# Binder interface notes: ribosomal-protein-alanine N-acetyltransferase

## The target surface

The binder covered a mixed patch of the target, in which greasy side chains sat among polar and charged ones contributed by helices, strands and loops. The target was ribosomal-protein-alanine N-acetyltransferase from Rhodospirillales, possibly a single domain of it. Enzymes of this family acetylate the N-terminus of a ribosomal protein. The binder was a 92-residue minibinder that met this patch mainly with a four-stranded sheet.

Every structure and every binding outcome on this page was computed; nothing was measured.

Target sequence: MEVDKKLFNVEALVGSSTIYTQLSEMHKICFGLSPKRRWSSNVFSSLFKAPGSVGFIALDLNGEAIGFLLARITIDEGELITLCVLPSARREGVATELFTEFKLLLKTPNRIFLEVSVDNTPAQKLYQSLGFSEVGRREGYYQSNNGKSDALILMYGL

Starting binder sequence: MKEVFEKMLEMAKEVKENPEKYKGKKLQLTIQDGDGFYLHFFIELADDDEEESEFKFVFFYRDKDGNRHVDIRFADDIDELIEIIEDLIKEQ

In the starting model, binder strands 2 and 3 lay over target Asn42, Ser46, Leu47, Lys49, Ala50 and Pro51. Binder strand 4 ran past target Trp39, Thr74, Glu77 and Arg138. The starting design was the first baseline, and each trial was compared with the baseline of its moment.

## The aromatic face of the sheet

Trial 1 combined p.Phe41Tyr, p.Phe42Tyr and p.Phe60Leu. On strand 2, binder Phe41 had no steady contact with the target, while Phe42 packed against target Asn42. On strand 3, binder Phe60 covered target Leu47, Ala50, Arg72, Glu79 and Ile81. The variant was built from the baseline, and toward the target it was predicted to be a far weaker binder. The baseline was kept. The model no longer settled on one way of docking, so no new contacts could be read. Leu60 is smaller than Phe and has no ring, which may have left that broad contact poorly filled, though the three substitutions were not separated.

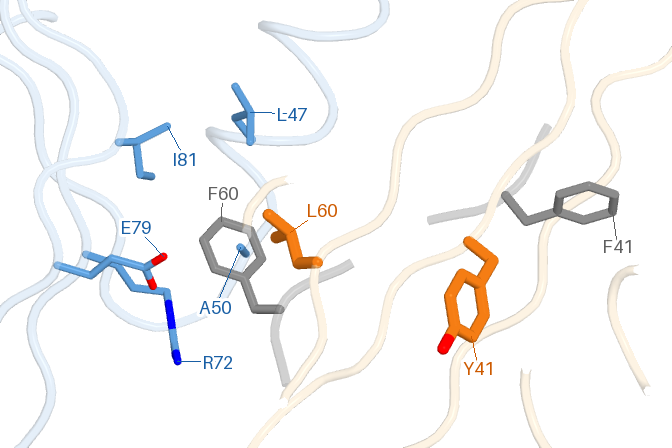
Binder p.Phe60Leu and p.Phe41Tyr near target Leu47, Ala50, Arg72, Glu79 and Ile81, with the old side chains in gray, the new ones in orange and the target's residues in blue. Throughout, dashed lines are the polar contacts of just the one model drawn; the text goes by what most predictions agree on, which may be fewer bonds.

Trial 2 combined p.Tyr38Phe, p.Glu54Asp and p.Val70Phe. Binder Tyr38, on strand 2, hydrogen-bonded to the backbone of target Ser46 and packed on Ser46, Lys49, Ala50 and Pro51. Glu54, on strand 3, hydrogen-bonded to target Asn42. Val70, on strand 4, offered only a backbone hydrogen bond to target Tyr141. Together the substitutions were predicted to make the binder more potent than the baseline, and all three were carried forward. Phe38 gave up both contacts with Ser46 but still packed on Lys49, Ala50 and Pro51. Asp54 reached target Ser40 as well as Asn42. Phe70 kept its backbone bond and now packed on target Trp39, Leu47 and Ile81. That added greasy contact probably helped, although the trial did not isolate it.

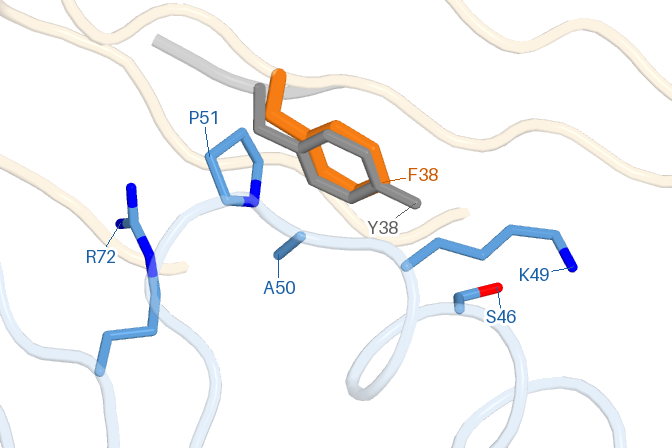
Binder p.Tyr38Phe beside target Ser46, Lys49, Ala50, Pro51 and Arg72.

Trial 3 combined p.Phe38Thr, p.His40Gln and p.Phe74Tyr. Binder Phe38 packed on target Lys49, Ala50 and Pro51. Its strand 2 neighbor His40 hydrogen-bonded to target Ser46 and packed on Ser46 and Lys49. Phe74, on strand 4, lay against target Lys36, Arg37 and Trp39. Given these substitutions, the binder would likely bind the target much worse, and the baseline stood. No reliable arrangement at the interface was predicted. Thr38 is much smaller than Phe and lacks its ring, a plausible but unproven part of the loss.

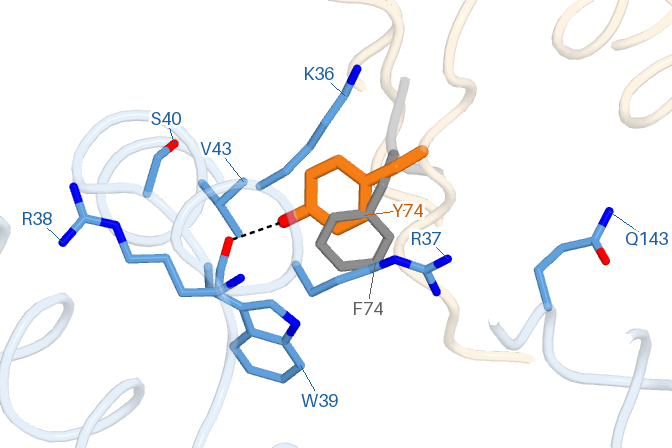
Binder p.Phe74Tyr beside target Lys36, Arg37, Arg38, Trp39, Ser40, Val43 and Gln143.

## Strand 4 and the loop beyond it

Trial 4 combined p.Val58Ala, p.Arg68Met and p.Asp76Pro. Binder Val58, on strand 3, packed on target Val43 and Ser46. Arg68, on strand 4, sat near the like-charged target Arg72 and made a backbone hydrogen bond to target Arg138. Asp76, in the loop after strand 4, packed on target Lys36 and formed a salt bridge with it. With all three substitutions, the predicted affinity fell sharply, so the baseline was unchanged. The binder's placement became too uncertain to list contacts. Proline carries no charge and could not have kept the salt bridge to Lys36, which may have contributed.

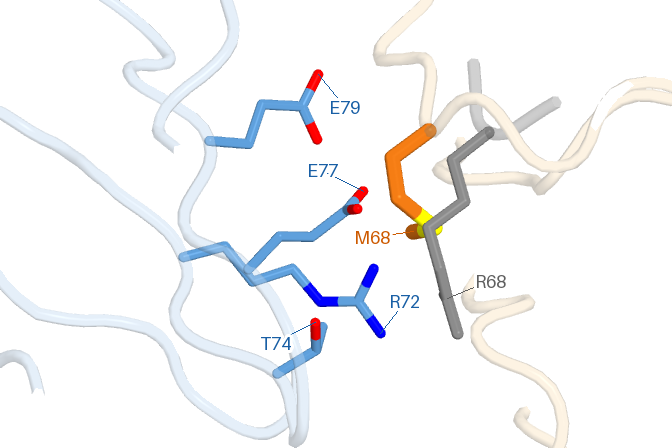
Binder p.Arg68Met beside target Arg72, Thr74, Glu77 and Glu79.

Trial 5 combined p.Lys56Arg, p.Phe70Asp and p.Asp76Glu. Binder Lys56, on strand 3, packed on target Val43. Phe70 covered target Trp39, Leu47 and Ile81 while its backbone bonded to Tyr141, and Asp76 still paired with target Lys36. A quick pass on the set: it seemed to hurt predicted binding badly, and none of it was kept. Again the model gave no dependable docking. The likeliest contributor was Asp70, which would put a small, charged side chain where a greasy ring had met greasy target residues.

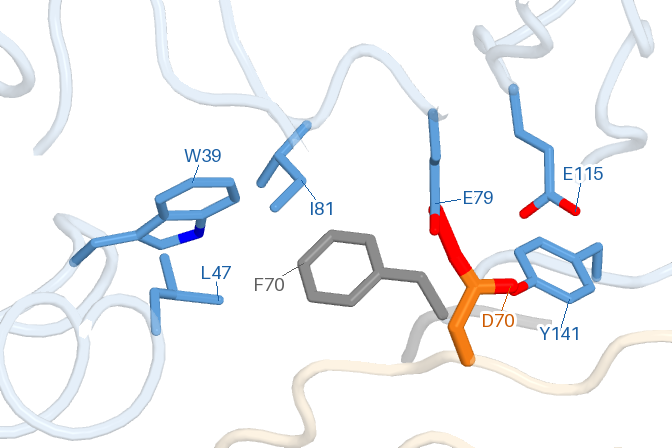
Binder p.Phe70Asp beside target Trp39, Leu47, Glu79, Ile81, Glu115 and Tyr141.

## Strand 2 and its neighbors

Trial 6 combined p.Phe38Ile, p.Phe42His and p.Glu44Asp, all on strand 2. Binder Phe38 packed on target Lys49, Ala50 and Pro51, Phe42 packed on target Asn42 and Val43, and Glu44 hydrogen-bonded to target Asn42. The variant was built from the baseline, and toward the target it was predicted to be much the weaker binder. The baseline remained in place. Its contacts could not be assigned with any confidence. Ile38 is greasy but not aromatic, so losing the ring may have mattered; the other two substitutions remain equally open as causes.

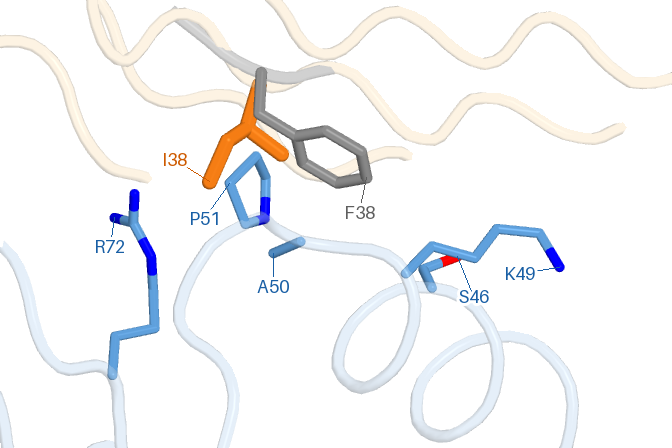
Binder p.Phe38Ile, laid onto the earlier design's pose, beside target Ser46, Lys49, Ala50, Pro51 and Arg72.

Trial 7 combined p.Phe38Arg, p.His69Asp and p.Phe70Met. Binder Phe38 and Phe70 held the packing already described. His69, on strand 4, hydrogen-bonded to target Arg138 and Tyr141 and packed on both. The substitutions were predicted to render the binder far less potent than the baseline, which was retained. No trustworthy interface emerged. Arg38 would bring a positive charge toward target Lys49, a likely source of repulsion, but the trial could not single it out.

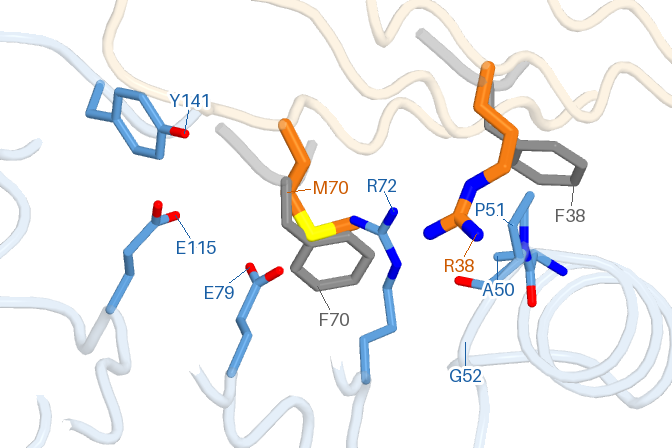
Binder p.Phe70Met and p.Phe38Arg, laid onto the earlier design's pose, near target Ala50, Pro51, Gly52, Arg72, Glu79, Glu115 and Tyr141.

Trial 8 combined p.Phe38Thr, p.Glu44Asp and p.Lys56Ile. The three binder residues touched, in turn, target Lys49, Ala50 and Pro51; target Asn42; and target Val43. If the binder were given this set, it would likely bind the target much worse, and the baseline carried on. The variant had no settled position on the target. As in trial 3, Thr38 offered far less surface than Phe, which fits the result without proving the cause.

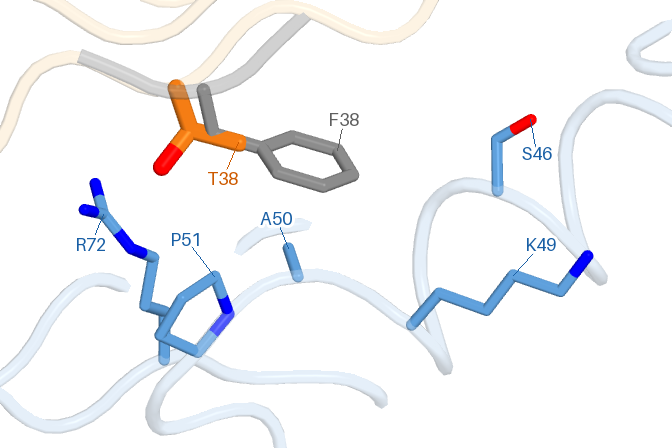
Binder p.Phe38Thr beside target Ser46, Lys49, Ala50, Pro51 and Arg72.

Trial 9 combined p.Gln28Trp, p.His69Asp and p.Ile72Tyr. Binder Gln28, on strand 1, had no steady target contact. His69 bonded to and packed on target Arg138 and Tyr141, and Ile72, on strand 4, packed on target Trp39 and Val43. With these substitutions, the predicted affinity dropped by a large margin, and the baseline stayed. No clear contacts survived in the model. Tyr72 is bulkier and more polar than Ile, so it may have suited the greasy contact less well.

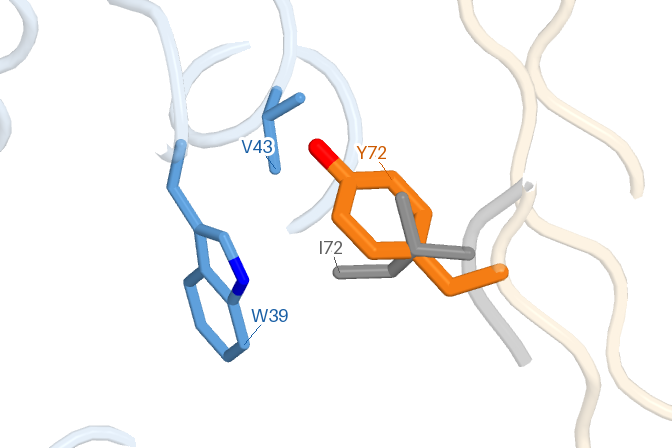
Binder p.Ile72Tyr, laid onto the earlier design's pose, beside target Trp39 and Val43.

## Strand 3 and the outlying positions

Trial 10 combined p.Lys56Asn, p.Val58Ile, p.Arg73Tyr and p.Leu81Ile. Binder Lys56 packed on target Val43, and Val58 on target Val43 and Ser46. Arg73, on strand 4, only grazed target Gln143, and Leu81, on the second helix, had no steady contact. A quick pass on the set: it seemed to help predicted binding, and all four substitutions joined the baseline. Asn56 kept its packing on Val43, while Ile58 now packed on Ser46 and Leu47. Neither Tyr73 nor Ile81 held a steady contact. Some contacts were lost elsewhere, including the hydrogen bond from binder His40 to target Ser46. Ile is slightly larger and greasier than Val, which may have favored the contact with Leu47.

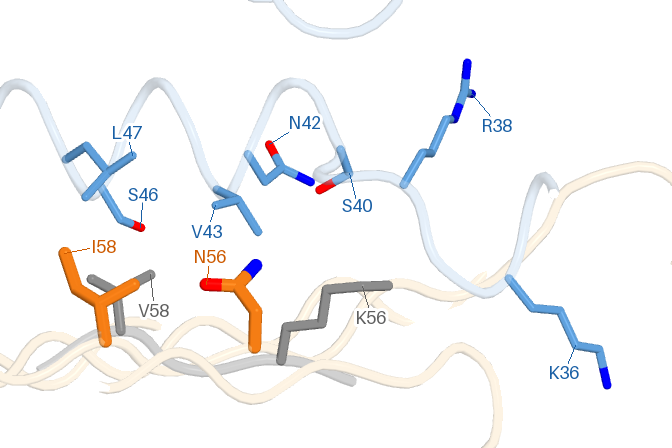
Binder p.Lys56Asn and p.Val58Ile near target Lys36, Arg38, Ser40, Asn42, Val43, Ser46 and Leu47.

Trial 11 combined p.Gly34Glu, p.Ser53Asp and p.Phe59Met. The first two positions were in binder loops and the third was on strand 3; none had a steady contact with the target. The variant was built from the baseline, and toward the target it was predicted to be neither clearly stronger nor clearly weaker. The baseline was left as it was. The new residues made no steady contacts either, which fits the small effect.

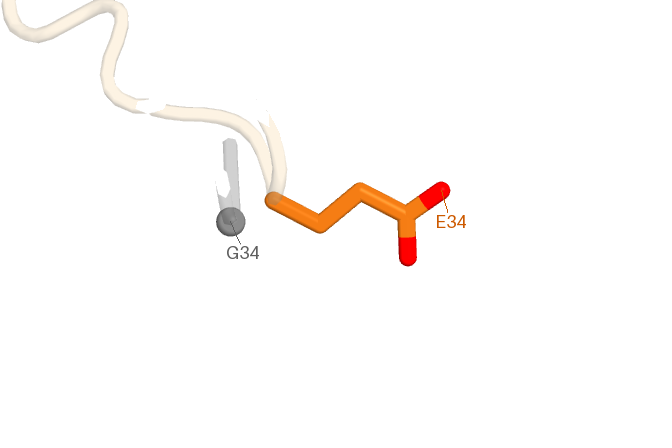
Binder p.Gly34Glu, with no target residue close enough to be drawn.

## Charge around strand 2

Trial 12 combined p.Phe42Arg, p.Ile58Val and p.Tyr73Asn. Binder Phe42 packed on target Asn42, Ile58 packed on target Ser46 and Leu47, and Tyr73 had no steady contact. The set was predicted to make the binder less potent than the baseline, which was therefore kept. Arg42 still packed on Asn42 and gained a hydrogen bond to target Ser45, but it also sat near Lys49. Two positive charges close together may have cost more than the new bond returned. Val58 kept the same contacts as Ile58, and Asn73 had none.

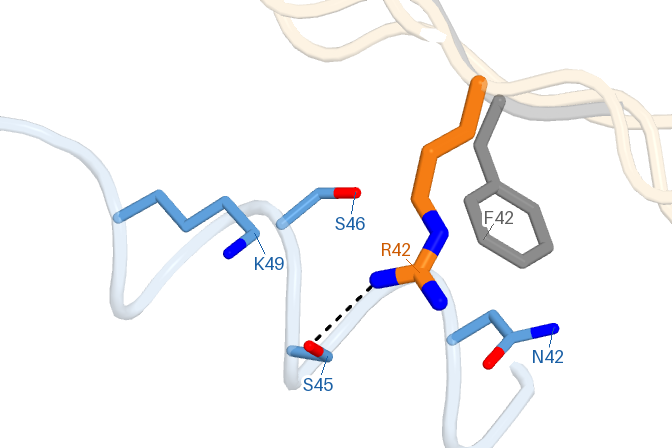
Binder p.Phe42Arg beside target Asn42, Ser45, Ser46 and Lys49.

Trial 13 combined p.Phe41Leu, p.Glu44Lys and p.Arg62Lys. Binder Phe41 had no steady contact, Glu44 hydrogen-bonded to target Asn42, and Arg62, on strand 3, formed a salt bridge with target Glu77. Given these substitutions, the binder would likely bind the target better, and all three entered the baseline. Yet Leu41 and Lys62 made no steady contact, and Lys44 merely brushed Asn42. Elsewhere, binder His40 regained its hydrogen bond to target Ser46, while other packing was lost. These contacts do not explain the gain.

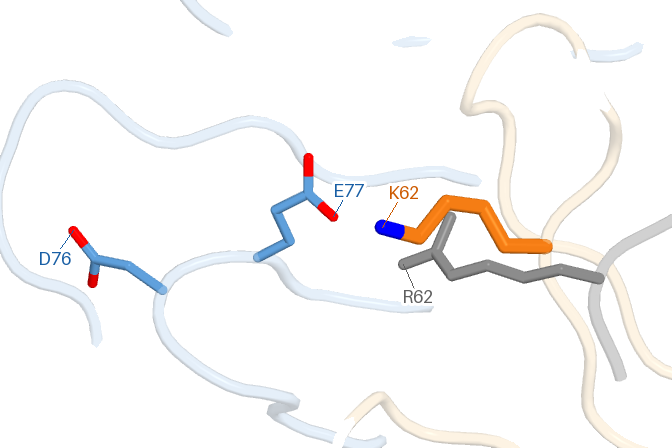
Binder p.Arg62Lys beside target Asp76 and Glu77.

## Across the sheet and out to its edges

Trial 14 combined p.Phe38Tyr, p.His40Asn, p.Phe60Tyr and p.Asp71Phe. Binder Phe38 packed on target Lys49, Ala50 and Pro51. His40 bonded to target Ser46 and packed on Ser46 and Lys49. Phe60 packed on target Leu47, Arg72, Glu79 and Ile81. Asp71, on strand 4, formed a salt bridge with target Arg138 and both bonded to and packed on Tyr141. With these substitutions, the predicted affinity fell steeply, and the baseline was not replaced. Tyr38 lost Lys49, Asn40 kept only its hydrogen bond, Tyr60 kept only Arg72, and Phe71 kept only its packing on Tyr141. Phe71 has no charge to pair with Arg138, a likely part of the loss.

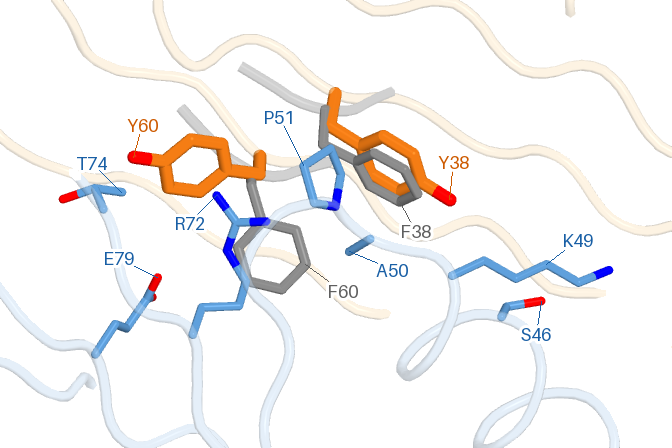
Binder p.Phe38Tyr and p.Phe60Tyr near target Ser46, Lys49, Ala50, Pro51, Arg72, Thr74 and Glu79.

Trial 15 combined p.Gln28Lys, p.Phe42Trp and p.Asp76Ser. Binder Gln28 packed on target Lys49, Phe42 packed on target Asn42, and Asp76 formed a salt bridge with target Lys36. A quick pass on the set: it seemed to hurt predicted binding severely, and the baseline held. Lys28 hardly met Lys49, Trp42 still packed on Asn42, and Ser76 had no steady contact. Serine is uncharged, so losing the salt bridge to Lys36 may have weakened this edge.

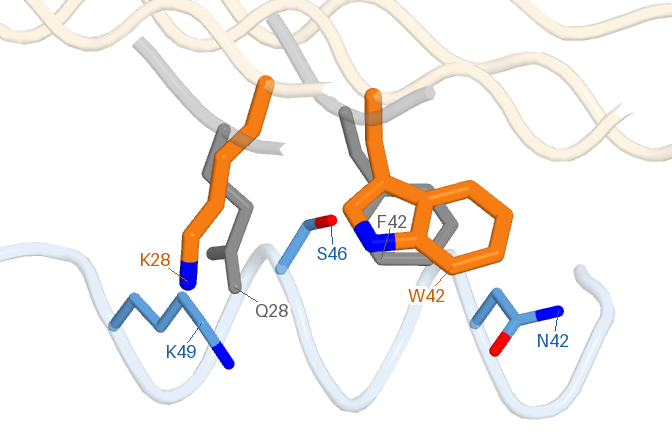
Binder p.Phe42Trp and p.Gln28Lys near target Asn42, Ser46 and Lys49.

The best design overall was the variant from trial 13, which also held the substitutions from trials 2 and 10. It was predicted to bind far better than the starting design.

Final binder sequence: MKEVFEKMLEMAKEVKENPEKYKGKKLQLTIQDGDGFFLHLFIKLADDDEEESDFNFIFFYKDKDGNRHFDIYFADDIDEIIEIIEDLIKEQ

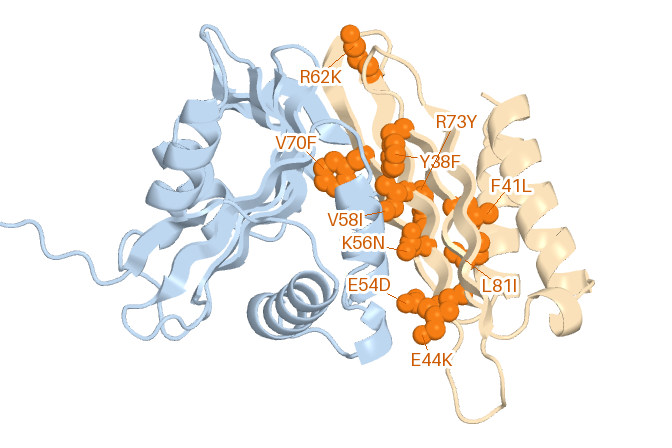
The whole final complex, with the target in pale blue, the binder in pale orange and the side chains that differ from the start as orange spheres.

## What this target wants from a binder

The predictions favored a greasy, largely aromatic center. Binder Phe38, Phe60, Phe70 and Phe74, with Ile58 and Ile72, covered target Trp39, Val43, Leu47, Ala50, Pro51 and Ile81. At position 38, Thr, Ile, Arg and a return to Tyr all appeared in far weaker sets. So did Asp and Met at position 70, and Leu and Tyr at position 60. Small, charged or more polar replacements here looked risky, though every trial mixed several substitutions and none proved a single cause.

Around that center, the predictions favored matched polar and charged partners. Binder Asp71 faced target Arg138, Asp76 faced Lys36, and Arg68 faced Glu77. His40 met target Ser46, while Asp54 and Asn56 served target Asn42. Replacing Asp71 or Asp76 came only with large predicted losses, but even Glu at position 76 was in a losing set, so charge alone may not suffice there.

Extra positive charge near target Lys49 is best avoided, since Arg38, Arg42 and Lys28 all sat in weaker sets. Lys44, which only brushed Asn42, was part of a better one. Binder positions 34, 53 and 59 lay off the interface and, changed together, made little predicted difference, so they appear to be the freer places for substitutions.